# A nanobody against a DUF4258 protein, edit by edit

The surface that the nanobody covered on its target, a DUF4258 domain-containing protein from Rhodospirillales, was built around a set of β-strands bearing both hydrophobic and charged side chains. A helical stretch, a short acidic loop and the tail of the chain completed the site. All structures and binding changes described here were predicted by computation, not observed in experiments.

Target sequence: MPDPIPFRRPVNWQALRASDAERIVRERSEKTENVKLSEHAFDRIEERSIIADDVYDILRTGFIDGEPRADEDAWTVVMTKRMPGTRRAGVVTLIMQQDAAVFVKTVEWMDWTR

Starting nanobody: QVQLVESGGGLVQAGGSLRLSCAASERTFDILMMGWFRQAPGKEREFVAAILWTNGRTDYADSVKGRFTISRDNNKNTISLQMNSLKPEDTAVYYCAASEDLVNPFDPDEYDHWGQGTQVTVSS

Structure prediction before any mutation:
Amino acid sequence: MPDPIPFRRPVNWQALRASDAERIVRERSEKTENVKLSEHAFDRIEERSIIADDVYDILRTGFIDGEPRADEDAWTVVMTKRMPGTRRAGVVTLIMQQDAAVFVKTVEWMDWTR
Amino acid sequence: QVQLVESGGGLVQAGGSLRLSCAASERTFDILMMGWFRQAPGKEREFVAAILWTNGRTDYADSVKGRFTISRDNNKNTISLQMNSLKPEDTAVYYCAASEDLVNPFDPDEYDHWGQGTQVTVSS
Repeated sequence: MPDPIPFRRPVNWQALRASDAERIVRERSEKTENVKLSEHAFDRIEERSIIADDVYDILRTGFIDGEPRADEDAWTVVMTKRMPGTRRAGVVTLIMQQDAAVFVKTVEWMDWTR
Repeated sequence: QVQLVESGGGLVQAGGSLRLSCAASERTFDILMMGWFRQAPGKEREFVAAILWTNGRTDYADSVKGRFTISRDNNKNTISLQMNSLKPEDTAVYYCAASEDLVNPFDPDEYDHWGQGTQVTVSS
């Protein structure tokens, strides 16, 4: 018997689910022009020695960290991925329903030690 | 501009408990990290605990692990610090701090906003 045709539930932008936020970030970031790096994010890439290509990799193949957080007309979504050398990086993004952009607020190593 | 207000400090006997609270005064939906620091007289300000807002991940200073618990209240942009098994060496002014950025939680220079502090005194 054939597998059932998958049904994708409409995205509820009033109460954005983690699985939908993760997918939206991944899908939008496949197009490089959708990824908008803030000046602060550029500074963090240099300060933390995170290569810009790693930011795109994290957005495209990483996993949501926690839950999306509502902020007026936008949602904060943190994407994370384990990088080579056992480090873990995070990328803080903003996404909106009416804009295909993924705005990158900042990037950081999330494997903090004392 | 965000303002942080601490409460719950006071005098307590060794072995006792206190619960500190920190509330943000206004719209603080951009806050990604909050934490507690403390400063005893003649000492440098030291990290106590932090919580990452998105996933609730917590980090603690070794000296307080197992005794202190940081938690958040999603309804009011409020965090709490439950302090159990208090010792005289926990005596300090406790400061709430917040960052609108994903930062190293242990570094006080990374936090954008600070409260005025609340005194905790643990008598022997």

Residues were numbered sequentially along each chain, not by an antibody scheme. At each step, a script edited the template, meaning the best design so far, and the variant was compared with it.

## Step 1: L32P

With L32P in CDR1, predicted affinity fell. The leucine had packed against V92 on a target strand, and the proline variant could not be placed reliably on the target. Proline has a shorter reach and restricts the backbone, either of which may have disturbed the fit. The starting design remained the template.

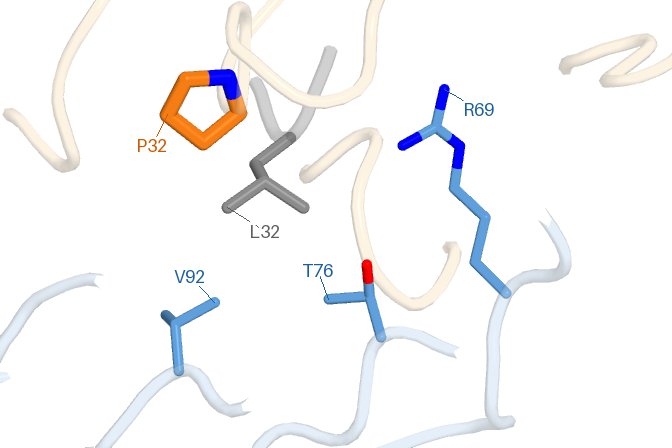
L32P is shown near target R69, T76 and V92, with the old side chain gray, the new one orange and target residues blue, as in all close-ups. The close-ups each come from a single predicted structure, whose polar contacts are dashed; the text follows the consensus of the predictions, so the two can differ.

## Step 2: N104L

N104L in CDR3 increased predicted affinity. The asparagine had lain against target W112, whereas the leucine only grazed target E108 and W109. Elsewhere, binder D59 gained packing on W112 and a salt bridge with target R114, while binder L102 lost its contact with W112. The benefit may therefore have come from a resettling around the target's tail. This variant became the template.

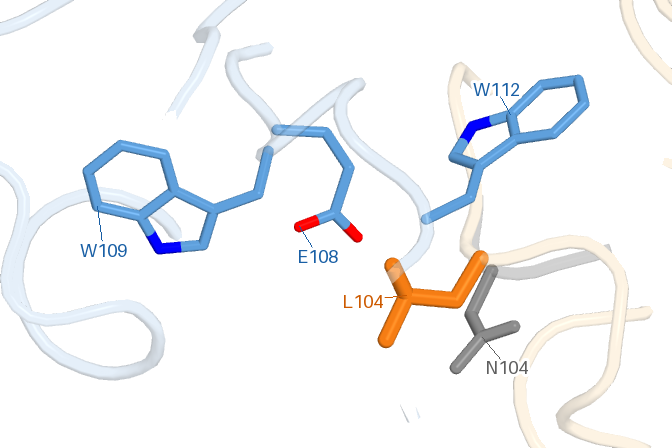
N104L is shown with target E108, W109 and W112.

## Step 3: D59T and E110Y

Predicted affinity fell sharply when D59T in CDR2 was combined with E110Y in CDR3. Binder D59 had engaged target W112 and R114. Binder E110 had formed salt bridges with target R44 and R48, though it also lay near the like-charged target E108. No dependable binding arrangement emerged. Removing acids that faced arginines was a plausible cause, but the loss could not be divided between the edits, and neither was kept.

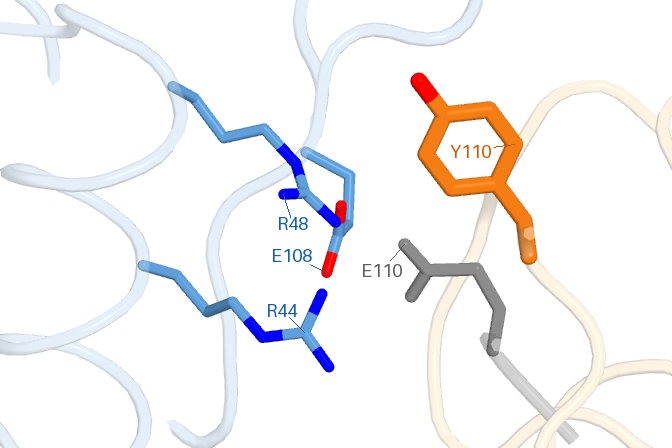
E110Y is shown with target R44, R48 and E108.

## Step 4: F106D

F106D in CDR3 brought a large decrease in predicted affinity. The phenylalanine had rested on W112, T113 and R114 of the target's tail, and without it the nanobody's position became uncertain. Although aspartate can pair with arginine, it probably could not replace a broad nonpolar ring here. The template kept F106.

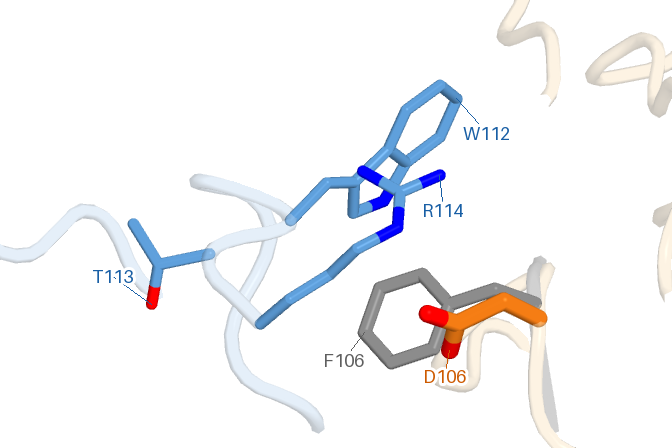
F106D is shown with target W112, T113 and R114, with the variant laid onto the earlier design's pose.

## Step 5: T54V and L104D

Together, T54V in CDR2 and L104D in CDR3 lowered predicted affinity. Valine lacked the hydroxyl suited to the hydrogen bond that binder T54 had made with target D65. Aspartate put a negative charge where the leucine had brushed target E108 and W109. Either could have been costly, but the modelled complex was too uncertain to interpret. Both edits were dropped.

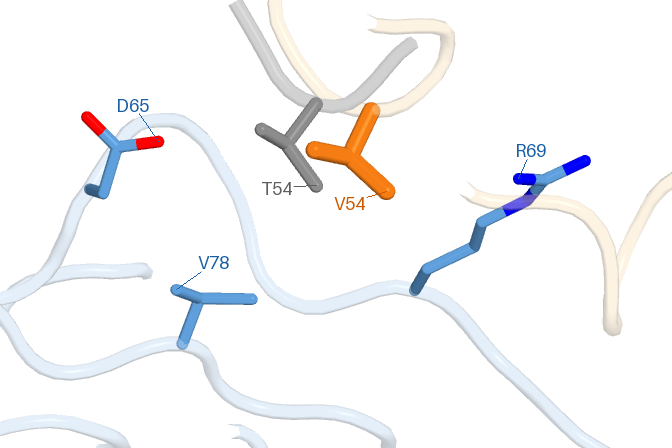
T54V is shown with target D65, R69 and V78, with the variant superimposed on the earlier design's pose.

## Step 6: F29S and T54F

Predicted affinity rose with F29S in CDR1 and T54F in CDR2. Binder F29 had made only glancing contact with target R69, while the serine packed against target D71 and hydrogen-bonded to it. At binder position 54, the hydrogen bond to target D65 gave way to packing on target D65, V78 and M110, and to a backbone-to-backbone hydrogen bond with target E67. Binder N55 also gained packing on D65, and binder L104 on target W112.

A hydroxyl beside a carboxylate and a ring against hydrophobic side chains both made chemical sense, but this step could not separate their effects. Both edits entered the template.

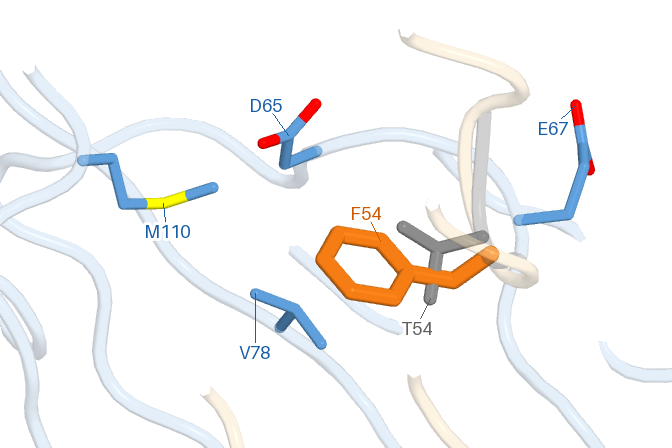
T54F is shown with target D65, E67, V78 and M110.

## Step 7: P105R

After P105R in CDR3, predicted affinity fell steeply. The proline had packed on target W112, and the arginine variant had no well-defined placement. A long, charged side chain may have been a poor substitute for a compact ring that both touched the tryptophan and stiffened the loop. P105 stayed.

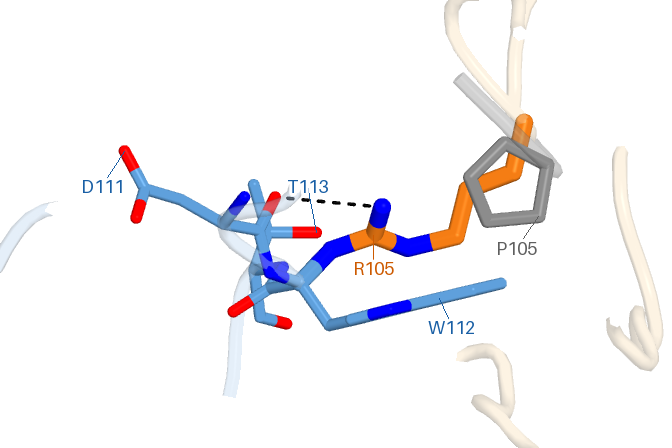
P105R is shown with target D111, W112 and T113.

## Step 8: T58A

T58A in CDR2 left predicted affinity essentially unchanged. Threonine and alanine alike only skimmed target W112, which suggested that this side chain contributed little. Binder L104 lost its packing on W112 at no evident cost. The edit was not carried forward.

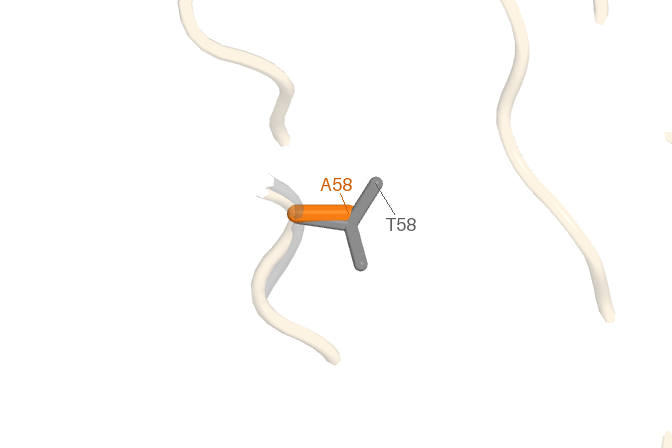
T58A is shown with no target residue close enough to be drawn.

## Step 9: W53M

Predicted affinity increased with W53M in CDR2. The tryptophan had packed against target R69, which the methionine scarcely reached, so the contacts did not explain the gain. A slimmer, more flexible side chain may simply have been easier to accommodate. M53 joined the template.

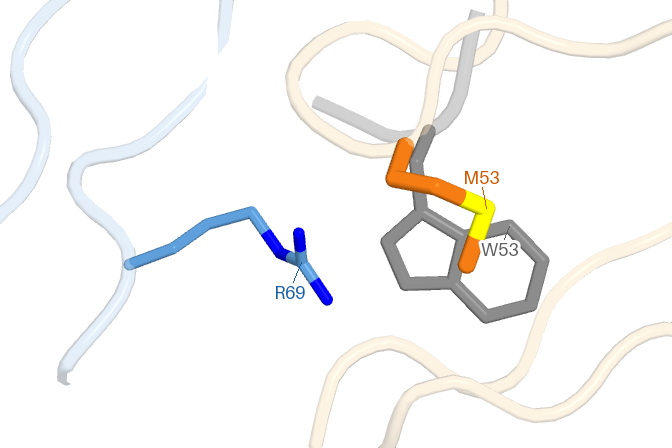
W53M is shown with target R69.

## Step 10: T28S

With T28S in CDR1, predicted affinity held about level. Neither side chain made a lasting contact with the target, so the missing methyl group presumably mattered little. The template retained T28.

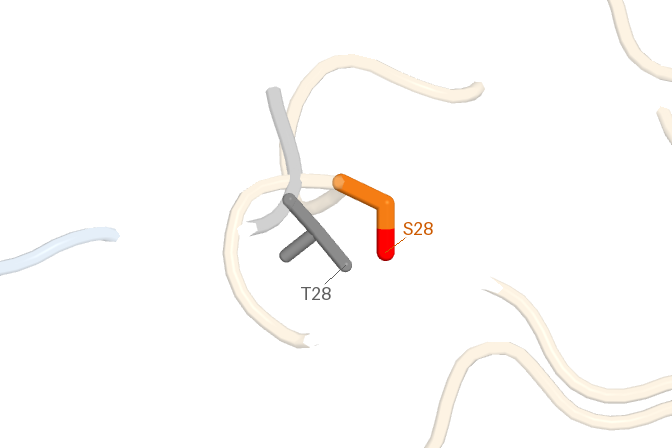
T28S is shown without target residues, as none lay near enough to be drawn.

## Step 11: D59S

D59S in CDR2 caused a large fall in predicted affinity. The aspartate had packed on target W112 and formed a salt bridge with target R114, whereas the serine engaged nothing consistently. Binder R57 also lost its packing on W112 and its hydrogen bond to the backbone of target M110, and binder D101 lost packing on target T106. Added contact between binder F54 and M110 did not compensate.

The acid appeared to help hold the target's tail against CDR2, a reading consistent with the fall when D59T was paired with E110Y. D59 was kept.

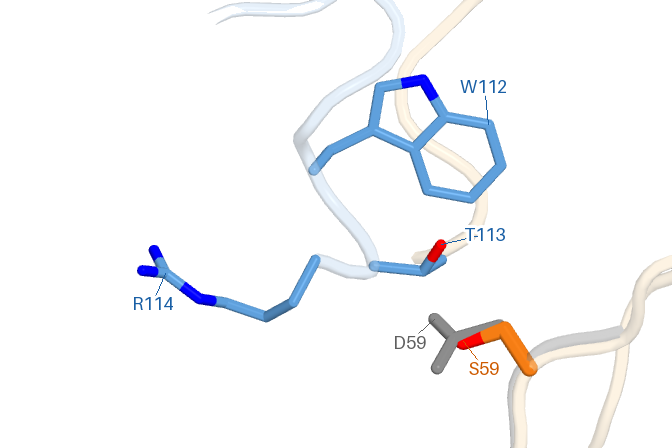
D59S is shown with target W112, T113 and R114.

## Step 12: F106N

Predicted affinity decreased greatly with F106N in CDR3. The ring had covered target W112 and R114, but the asparagine maintained no contact, although binder F54 gained packing on target M110. Because asparagine is neutral, the earlier loss with aspartate was unlikely to reflect charge alone, and the missing ring was the likelier common cause. The edit was discarded.

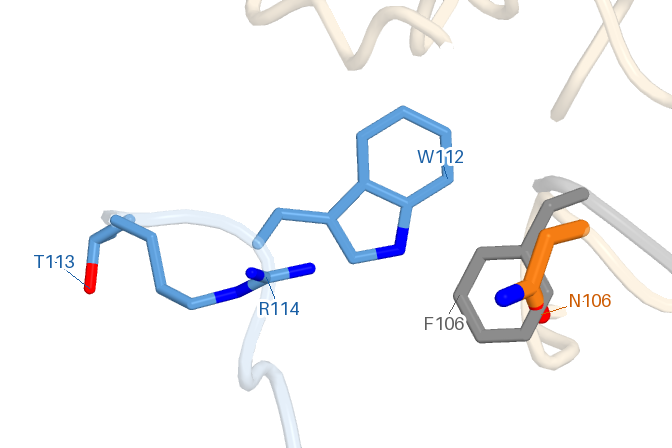
F106N is shown with target W112, T113 and R114.

## Step 13: L32R and D101Q

The pairing of L32R in CDR1 with D101Q in CDR3 sent predicted affinity far down. Binder L32 had packed on target V92. Binder D101 had packed against and hydrogen-bonded to target H40 and T106, and had formed a salt bridge with target R44. The variant yielded no trustworthy model of the complex. One edit put a charge at a hydrophobic contact and the other removed a paired charge, so either might have been responsible. Neither was retained.

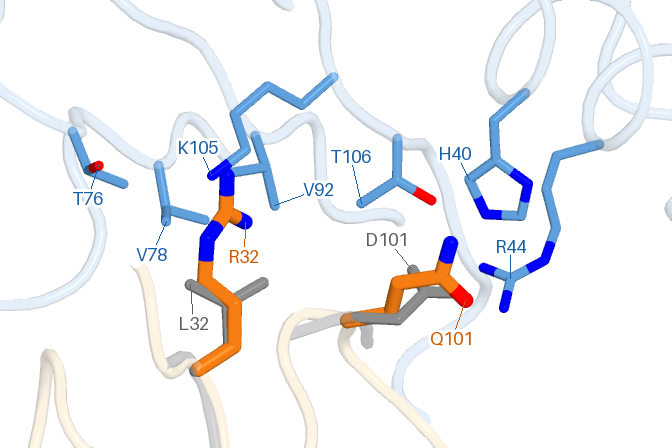
D101Q and L32R are shown with target H40, R44, T76, V78, V92, K105 and T106, with the variant laid onto the earlier design's pose.

## Step 14: D101L

D101L in CDR3 produced a steep decrease in predicted affinity. Leucine branches like aspartate, but its side chain could neither hydrogen-bond to target H40 and T106 nor pair with target R44, and the variant settled into no clear position. This site appeared to call for a carboxylate, which the glutamine in the preceding step had also lacked. The template kept D101.

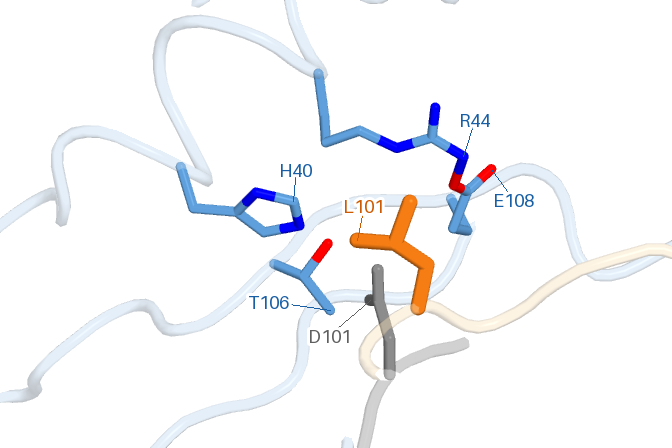
D101L is shown with target H40, R44, T106 and E108.

## Step 15: L32I

Predicted affinity fell with L32I in CDR1. Where leucine had packed on target V92, isoleucine only brushed target T76 and V92. The two are equally large and similarly hydrophobic, but isoleucine branches closer to the backbone. Taken with the proline and arginine variants, this suggested that the contact depended on leucine's shape as well as its nonpolar character. L32 remained.

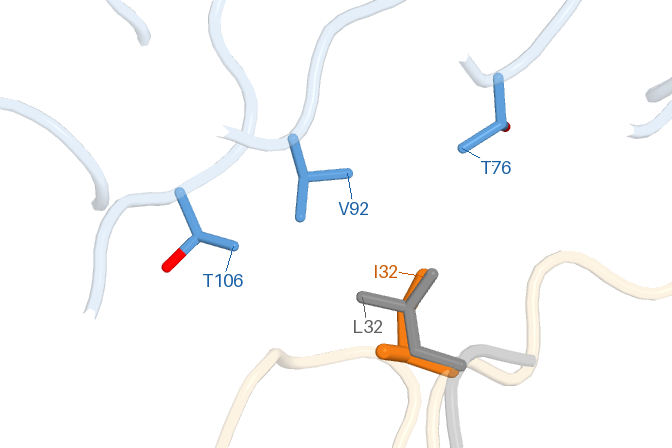
L32I is shown with target T76, V92 and T106.

## Step 16: R57Y

With R57Y in CDR2, predicted affinity decreased markedly. The arginine had packed on target W112 and hydrogen-bonded to the backbone of target M110. Tyrosine kept the W112 contact and reached target R114, but lost the hydrogen bond. Binder L104 came away from W112 and binder F106 from R114, while binder F54 gained packing on M110. The ring may thus have unsettled its neighbours while giving up a hold on the target's backbone. The edit was not adopted.

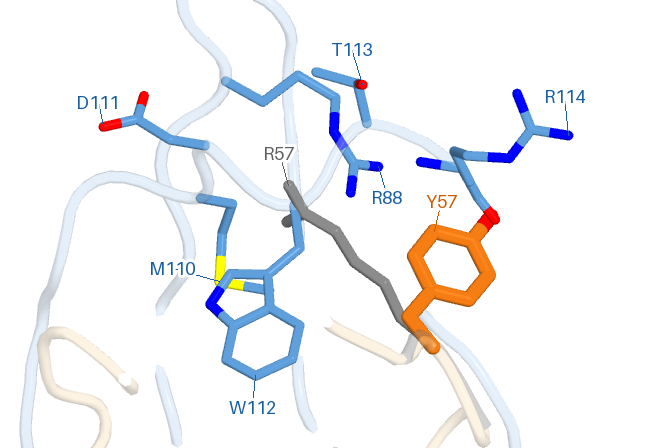
R57Y is shown with target R88, M110, D111, W112, T113 and R114.

## Step 17: F54T

F54T restored the original CDR2 threonine, and predicted affinity fell a long way. The phenylalanine's packing on target D65 and V78 and its backbone hydrogen bond with target E67 were replaced by packing on target R69. Binder D30 lost a salt bridge with target K105, and binder L104 lost contact with target W112. Binder E110 regained its salt bridge with target R44, but also approached the like-charged target E108.

This reversal isolated position 54 and indicated that its ring mattered in the current template, probably by covering surface that threonine or valine could not. F54 was retained.

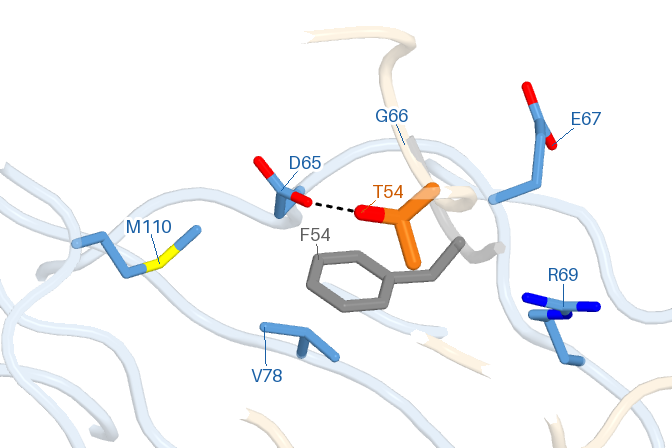
F54T is shown with target D65, G66, E67, R69, V78 and M110.

## Step 18: F106Q

F106Q in CDR3 lowered predicted affinity. In place of the ring's packing on target W112 and R114, glutamine made only slight contact with R114. Binder R57 and L104 lost their packing on W112, and binder D101 on target T106, while binder F54 gained contact with target M110. The fall was milder than with aspartate or asparagine, perhaps owing to glutamine's greater length, but no polar replacement tried matched phenylalanine. The template was unchanged.

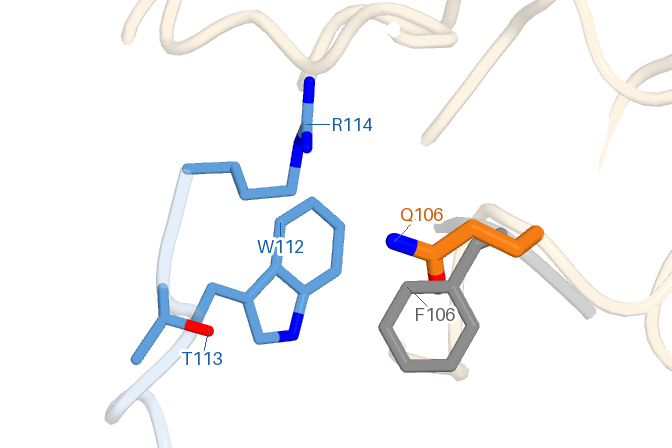
F106Q is shown with target W112, T113 and R114.

## The resulting design

The best design was the template established in step 9, carrying F29S, W53M, T54F and N104L. Its predicted affinity rose far above that of the starting nanobody, and its interface was modelled with confidence.

Final nanobody: QVQLVESGGGLVQAGGSLRLSCAASERTSDILMMGWFRQAPGKEREFVAAILMFNGRTDYADSVKGRFTISRDNNKNTISLQMNSLKPEDTAVYYCAASEDLVLPFDPDEYDHWGQGTQVTVSS

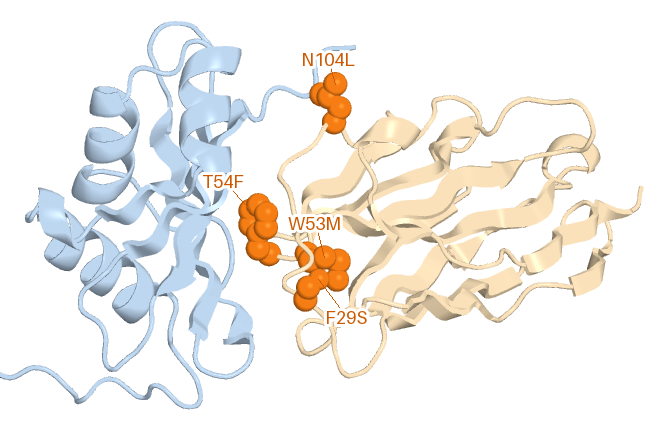
The whole final complex is shown with the target pale blue, the binder pale orange and the side chains that differ from the start as orange spheres.

## What the predictions favored

The target's tail gathered much of the interface. Binder M33, L52, R57, D59, L104, P105 and F106 all packed around target W112. Here the predictions favored an aromatic ring at binder position 106, proline at 105, an acid at 59 to pair with target R114, and arginine at 57 to hydrogen-bond to the backbone of target M110. Leucine was preferred to asparagine at 104, possibly for indirect reasons.

Over the strands, the predictions favored well-fitted hydrophobic side chains: leucine at binder position 32 against target V92, and phenylalanine at 54 against target V78 and D65. Binder L102 also packed across this surface, though it was never varied. Where the helical stretch met the strands, aspartate was favored at binder position 101, facing target H40, R44 and T106. At the margins, methionine was preferred to tryptophan at binder position 53, small trims at 28 and 58 made little difference, and the separate value of S29 remained unknown.

The changes to avoid, by these predictions, were neutralizing binder D59 or D101, replacing F106 with a polar side chain, shrinking F54 to threonine, swapping R57 for tyrosine or P105 for arginine, and reshaping L32, even to isoleucine.